User: The target is a bacterial carboxymuconolactone decarboxylase-like domain-containing protein.

Target sequence: MDGSGKREAGLKIMAEMFGPDVTAGFTRKSGDFGGELVSMAVENVFGGIWARPGLSRRDRSLLTIAILIQARALDELRVHLRVALTNGLTKDELAEVIYHAVAYCGVPSAHSAWHVANEVLGSEQ

Starting minibinder: SNNLPYDISEPFKSRNENTLAQALFKFEDKDGDEALAIAALDKDGEVTIYPLEEDVDPDDALTDEQIEALKEILLEYVAEQ

Model: All structures and binding outcomes here are computed, not measured.

User: With the starting design as the template, what does F12W do?

Model: It gives a large predicted loss. In a binder loop, F12 rests against target K12, A15 and E16. Tryptophan loses E16, and the hydrogen bonds from binder R15 and Q22 to the target backbone disappear, suggesting that the larger ring displaces its neighbours.

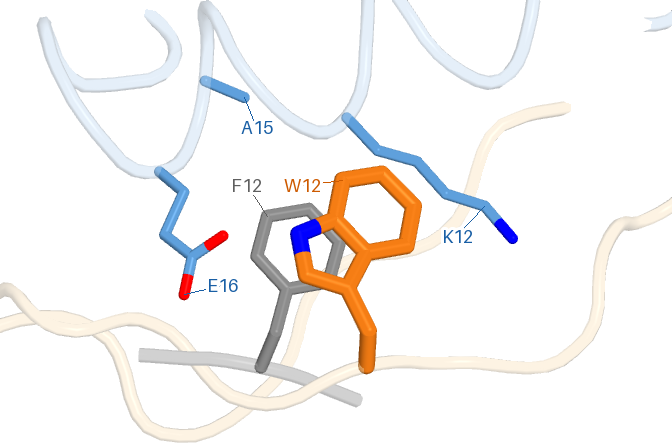
F12W beside target K12, A15 and E16, with the old side chain gray, the new one orange and target residues blue. Dashes in these pictures mark polar contacts in a single prediction; the description keeps to bonds found in a majority of the models.

User: What about L52F?

Model: This candidate is a poorer predicted binder. Loop residue L52 touches target L11 and A24. Phenylalanine also reaches target T23, but binder L24 loses target L11, so the rigid ring may crowd their shared patch.

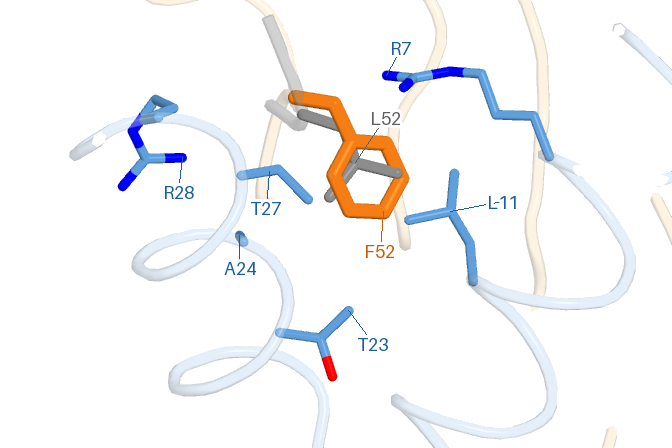
L52F with target L11, T23 and A24.

User: And Y50F?

Model: Predicted binding is about the same, and the template stays. Either ring on the binder's fourth strand covers target P20, D21 and A24, so the hydroxyl seems dispensable.

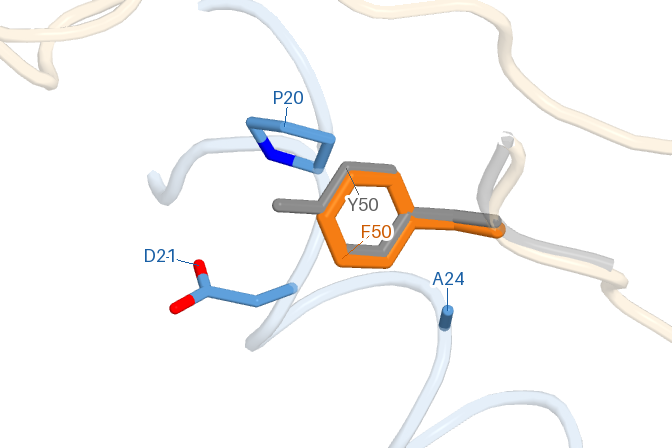
Y50F with target P20, D21 and A24.

User: How do K13L, S14G, R15F and Y50R fare together?

Model: They bring a predicted loss. Binder loop positions 13 and 14 give up faint contacts, while F15 trades a hydrogen bond to target T86's backbone for added packing against target F18 and G19. Binder R50 forms a salt bridge with target D21 but leaves A24. No single replacement can be blamed.

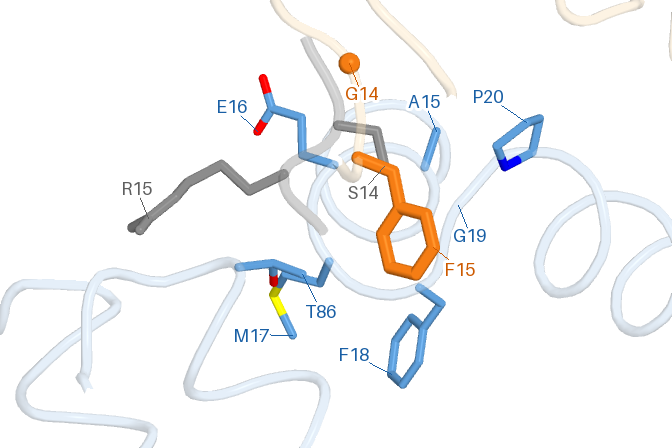
R15F and S14G with target F18, G19 and T86.

User: What happens with S14E, Q22T, L24Y and E53K?

Model: The candidate is expected to be a much weaker binder. On the template's second strand, Q22 hydrogen-bonds to target A15's backbone and L24 lies against target L11 and K12. Shorter threonine and bulkier tyrosine may disturb this fit, but the new complex is too uncertain to tell.

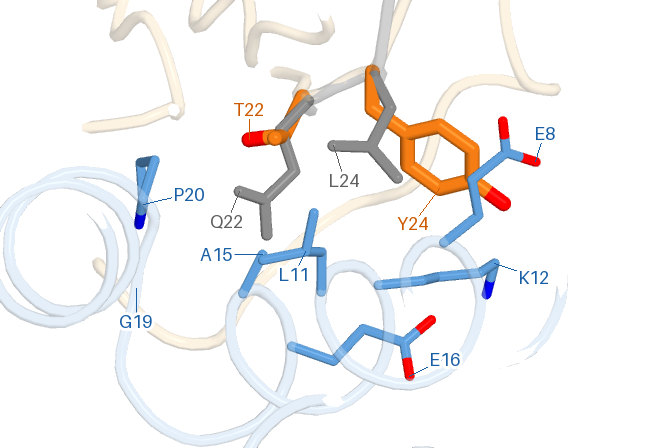
L24Y and Q22T with target L11, K12 and A15.

User: What does F12Y do?

Model: It causes a large predicted loss. The binder's ring keeps target E16 but leaves K12 and A15. Hydrogen bonds to target T86 and R28 vanish as others form to R7 and G31. The site may not accommodate even an added hydroxyl without the binder shifting.

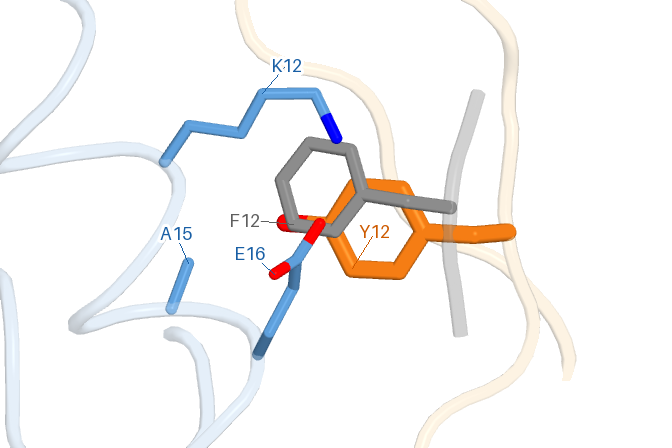
F12Y with target K12, A15 and E16.

User: And N16Q, I38V, Y50E and E53F?

Model: This is a far poorer predicted binder, with no reliable placement on the target. The template's I38, on the third strand, and Y50 both touch target P20. Valine might thin that packing, and glutamate might repel target D21.

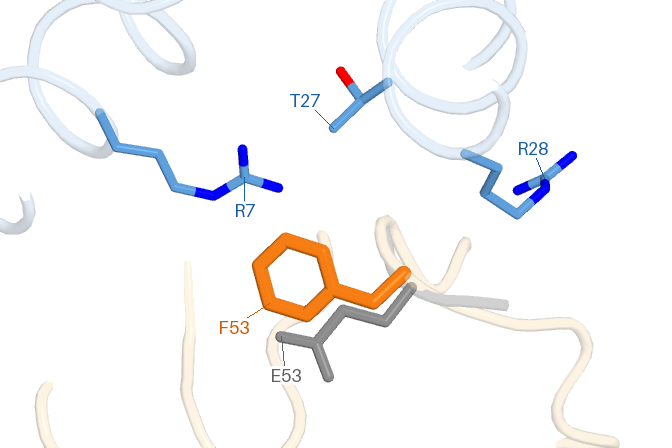
E53F laid onto the template's pose, near target R7, T27 and R28.

User: What about K13E, L36S, I38R and A40G?

Model: The predicted loss is large. Along the template's third strand, L36 meets target L11, I38 meets target P20 and T23, and A40 also meets P20. The replacements plausibly spoil this nonpolar face, though the candidate's own contacts cannot be modelled with confidence.

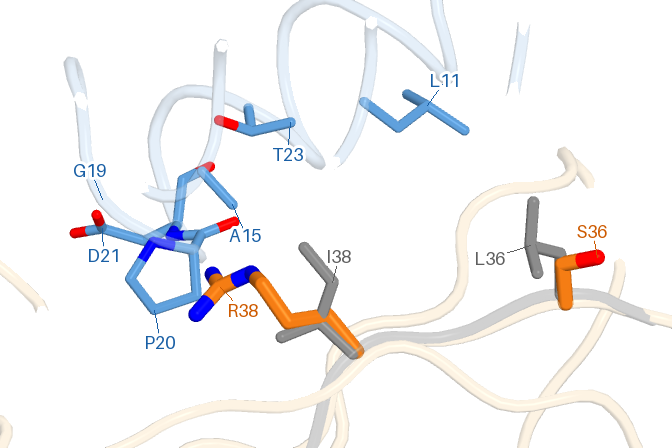
I38R and L36S laid onto the template's pose, near target L11, P20 and T23.

User: How about F12M, S14V, R15K and P51A?

Model: Expect a weaker binder. Its M12 retains only target E16, and V14 merely grazes the surface. Binder K15 lies against target L85 and T86 without arginine's hydrogen bond, and A51, on the fourth strand, loses the backbone bond to target R28. Proline's rigidity may have helped position that backbone.

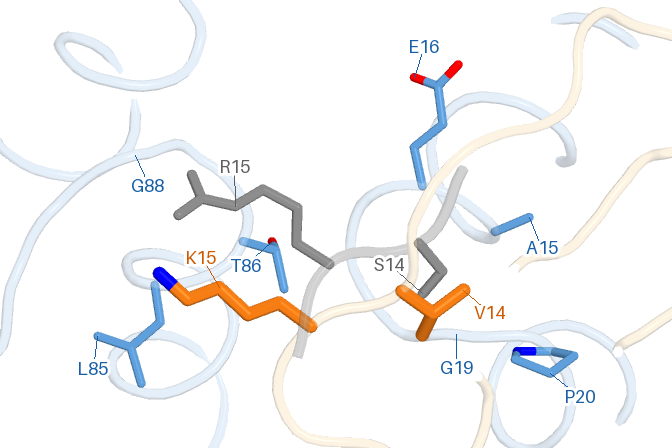
R15K and S14V with target G19, P20, L85 and T86.

User: What follows from R15Y, E17P, T19H and Q22A?

Model: A predicted loss follows. In the binder's loop, Y15 exchanges target T86 for F18 and R82, H19 keeps target P20, and P17 stays clear. Alanine cannot make binder Q22's hydrogen bond to target A15, which may contribute.

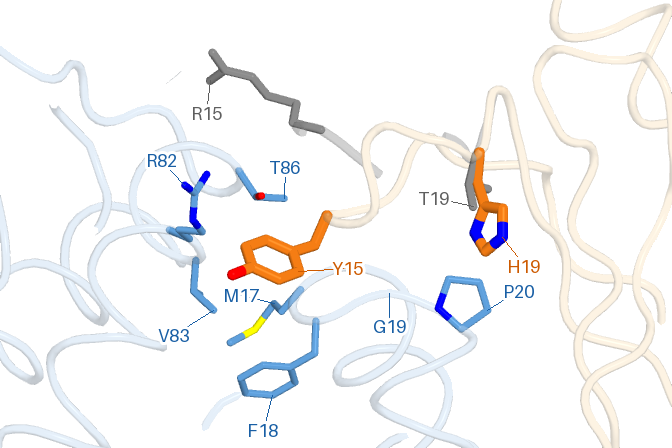
R15Y and T19H near target F18, P20 and R82, with the old binder laid onto the new pose.

User: And F12R, R15Y, N16M and Q22I?

Model: They make a much poorer predicted binder, whose position is unresolved. Arginine replaces the binder's ring beside positively charged target K12, and isoleucine has no side-chain donor for target A15's backbone. Either could hurt.

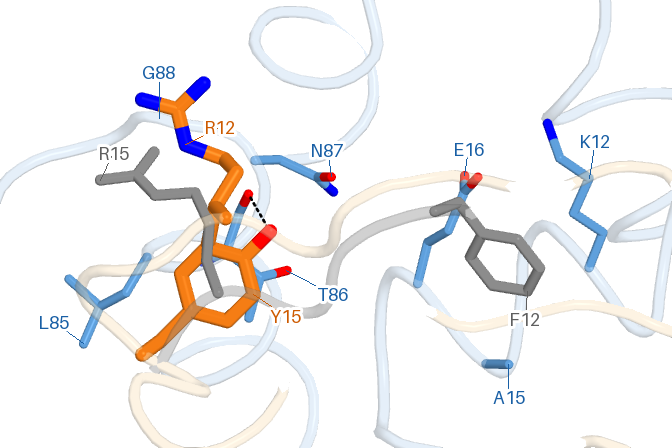
R15Y and F12R with target K12, A15, E16 and T86.

User: What do N16M, L24A, L52A and E53K do?

Model: They produce a large predicted loss. Both binder leucines cover target L11 in the template, and neither alanine reaches it. Binder M16 finds target G19 and A52 finds target T27, but these probably cannot offset the missing hydrophobic packing.

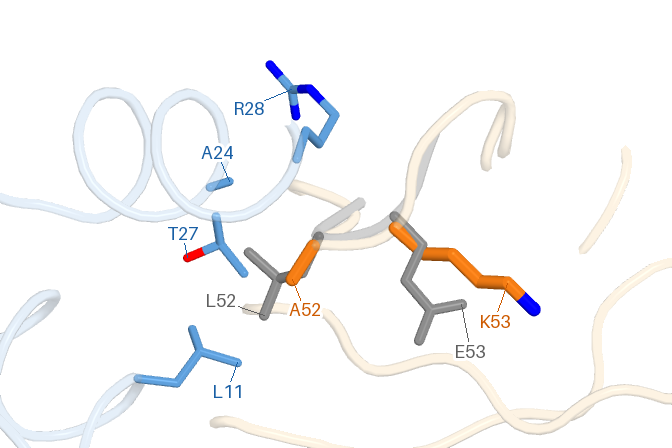
L52A and E53K with target L11, A24, T27 and R28.

User: What about F25I?

Model: It is a better predicted binder and becomes the template. Neither side chain at this second-strand position touches the target consistently. Binder R15 gains a hydrogen bond to target N87, binder L24 shifts from target K12 to E8, and binder Y50 leaves target A24. The effect looks indirect, and the contacts do not clearly explain it.

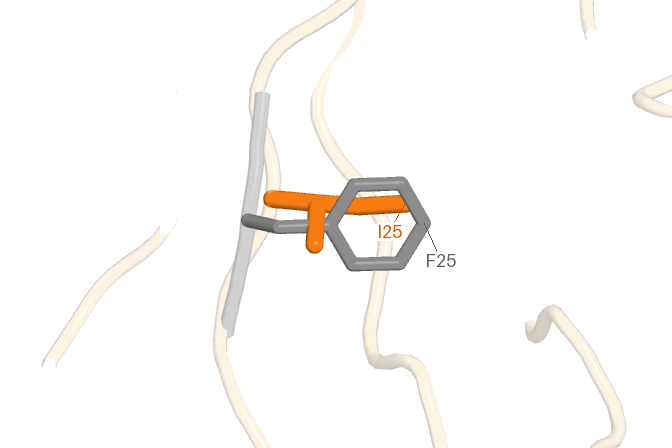
F25I, with no target residue close enough to be drawn.

User: How do R15P, K26R, L36E and D60E fare?

Model: They give a predicted gain, and all four join F25I in the template. Binder P15 gives up arginine's hydrogen bonds but nestles against target E16, M17, F18, G19 and T86, and removes a positive charge near target R57. Binder E36 forms a salt bridge with target R7, which leucine only brushed. Binder R26 loses lysine's bridge to target E8, and E60 stays off the interface. The new packing and charge pairing may both help, but neither is isolated.

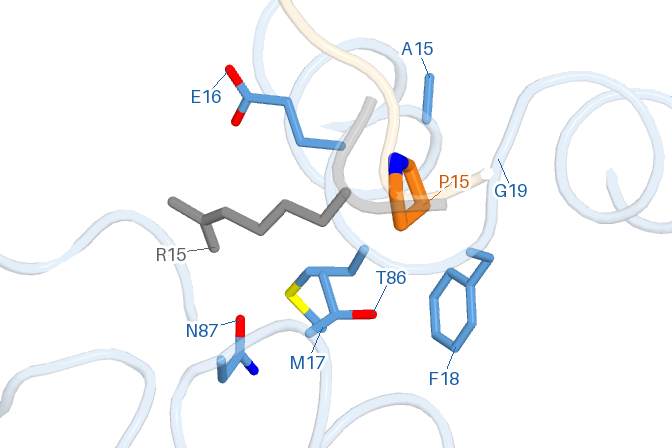
R15P with target E16, M17, F18, G19 and T86.

User: And L52M?

Model: Predicted binding is essentially unchanged, so the template keeps leucine. Both side chains contact target L11, A24 and T27. Flexible methionine apparently fits where phenylalanine is less suitable.

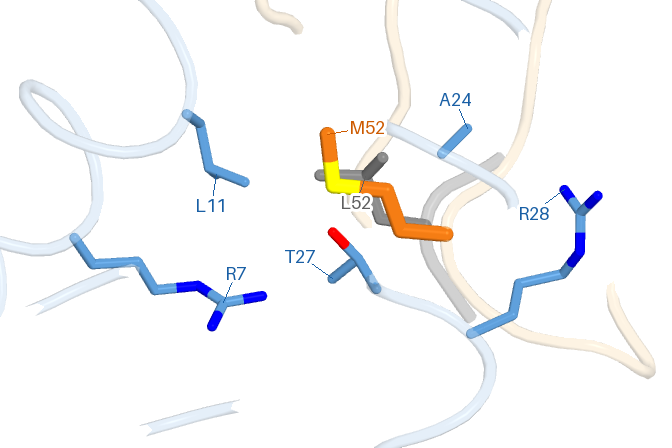
L52M with target L11, A24 and T27.

User: What happens with F12K, K13R, E36P and L52P?

Model: This candidate is expected to be a far weaker binder. Its new lysine sits near the target's own K12, where repulsion is likely. Binder P36 touches target L11 but loses the bridge to R7. Binder P52 comes away from the target, and neighbouring P51 loses its hydrogen bond to target R28.

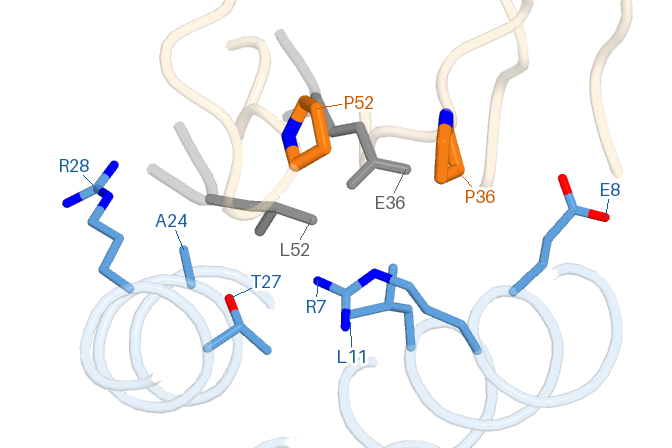
L52P and E36P with target R7, L11, T27 and R28.

User: What about P15V, I38S, E53D and E54L?

Model: The result is a large predicted loss. Binder V15 keeps only target T86, while S38 leaves target T23 and just skims P20. Binder loop positions 53 and 54 meet target R28 much as before, so reduced packing at 15 and 38 is the likelier cause.

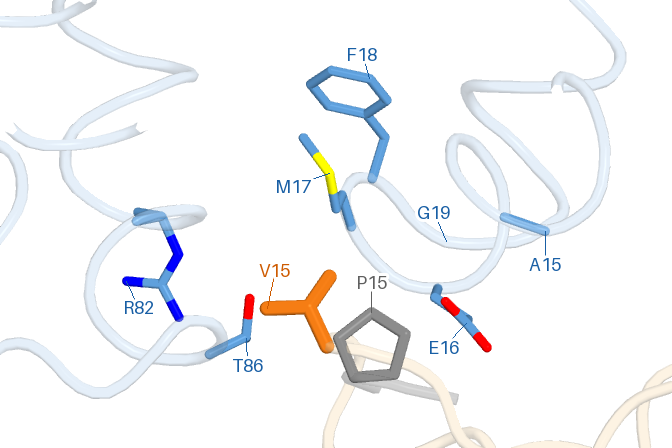
P15V with target E16, M17, F18, G19 and T86.

User: And L24Q, E36V, I38L and E53D?

Model: This is a poorer predicted binder. Its Q24 hydrogen-bonds to target E8's backbone but stops covering target L11, and V36 cannot pair with target R7. Binder L38 keeps isoleucine's contacts and adds target A15, apparently without making up the difference.

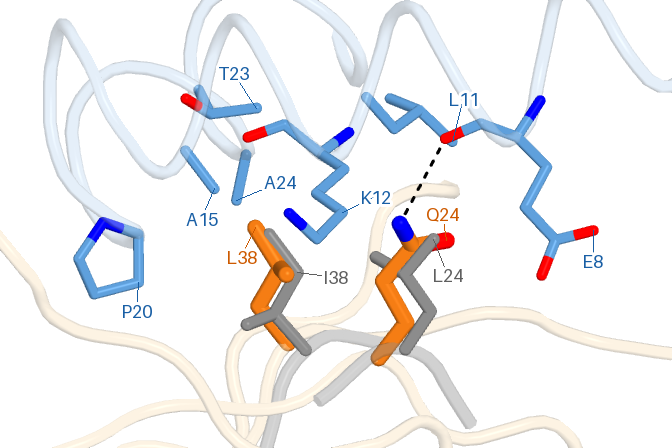
I38L and L24Q with target E8, L11, A15, P20 and T23.

User: Which design is best overall?

Model: The template carrying F25I, R15P, K26R, L36E and D60E is a far better predicted binder than the start, and its interface is modelled with confidence.

Final sequence: SNNLPYDISEPFKSPNENTLAQALIRFEDKDGDEAEAIAALDKDGEVTIYPLEEDVDPDEALTDEQIEALKEILLEYVAEQ

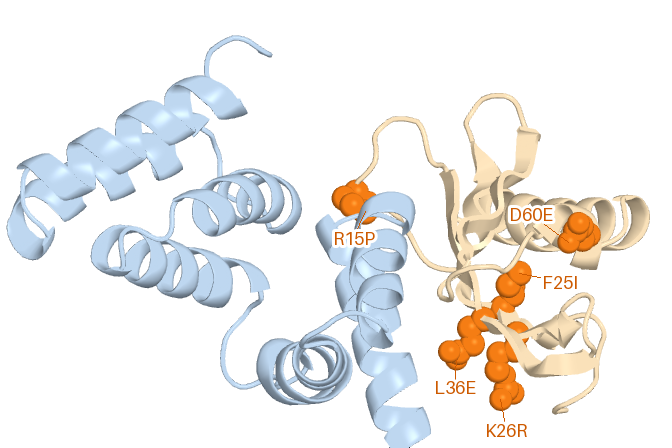
The final complex, with the target pale blue, the binder pale orange and side chains that differ from the start as orange spheres.

User: What does this target want from a binder?

Model: The predictions favor closely fitted nonpolar side chains against its helices. Binder F12 covers target K12, A15 and E16, while binder P15 fits against target E16 through G19 and T86. Leucine at binder position 24 and leucine or methionine at 52 cover target L11. Binder I38, A40 and either tyrosine or phenylalanine at 50 surround target P20. Isoleucine is preferred to phenylalanine at binder position 25, despite lacking steady contact.

Polar support comes from binder Q22 bonding to target A15's backbone, binder P51's backbone bonding to target R28, and binder E36 pairing with target R7.

The predictions disfavor tryptophan or tyrosine at binder position 12 and phenylalanine at 52. Less certainly, since these replacements come in groups, they also argue against positive charge at 12, alanine or proline at 52, and small or polar side chains at 24 and 38.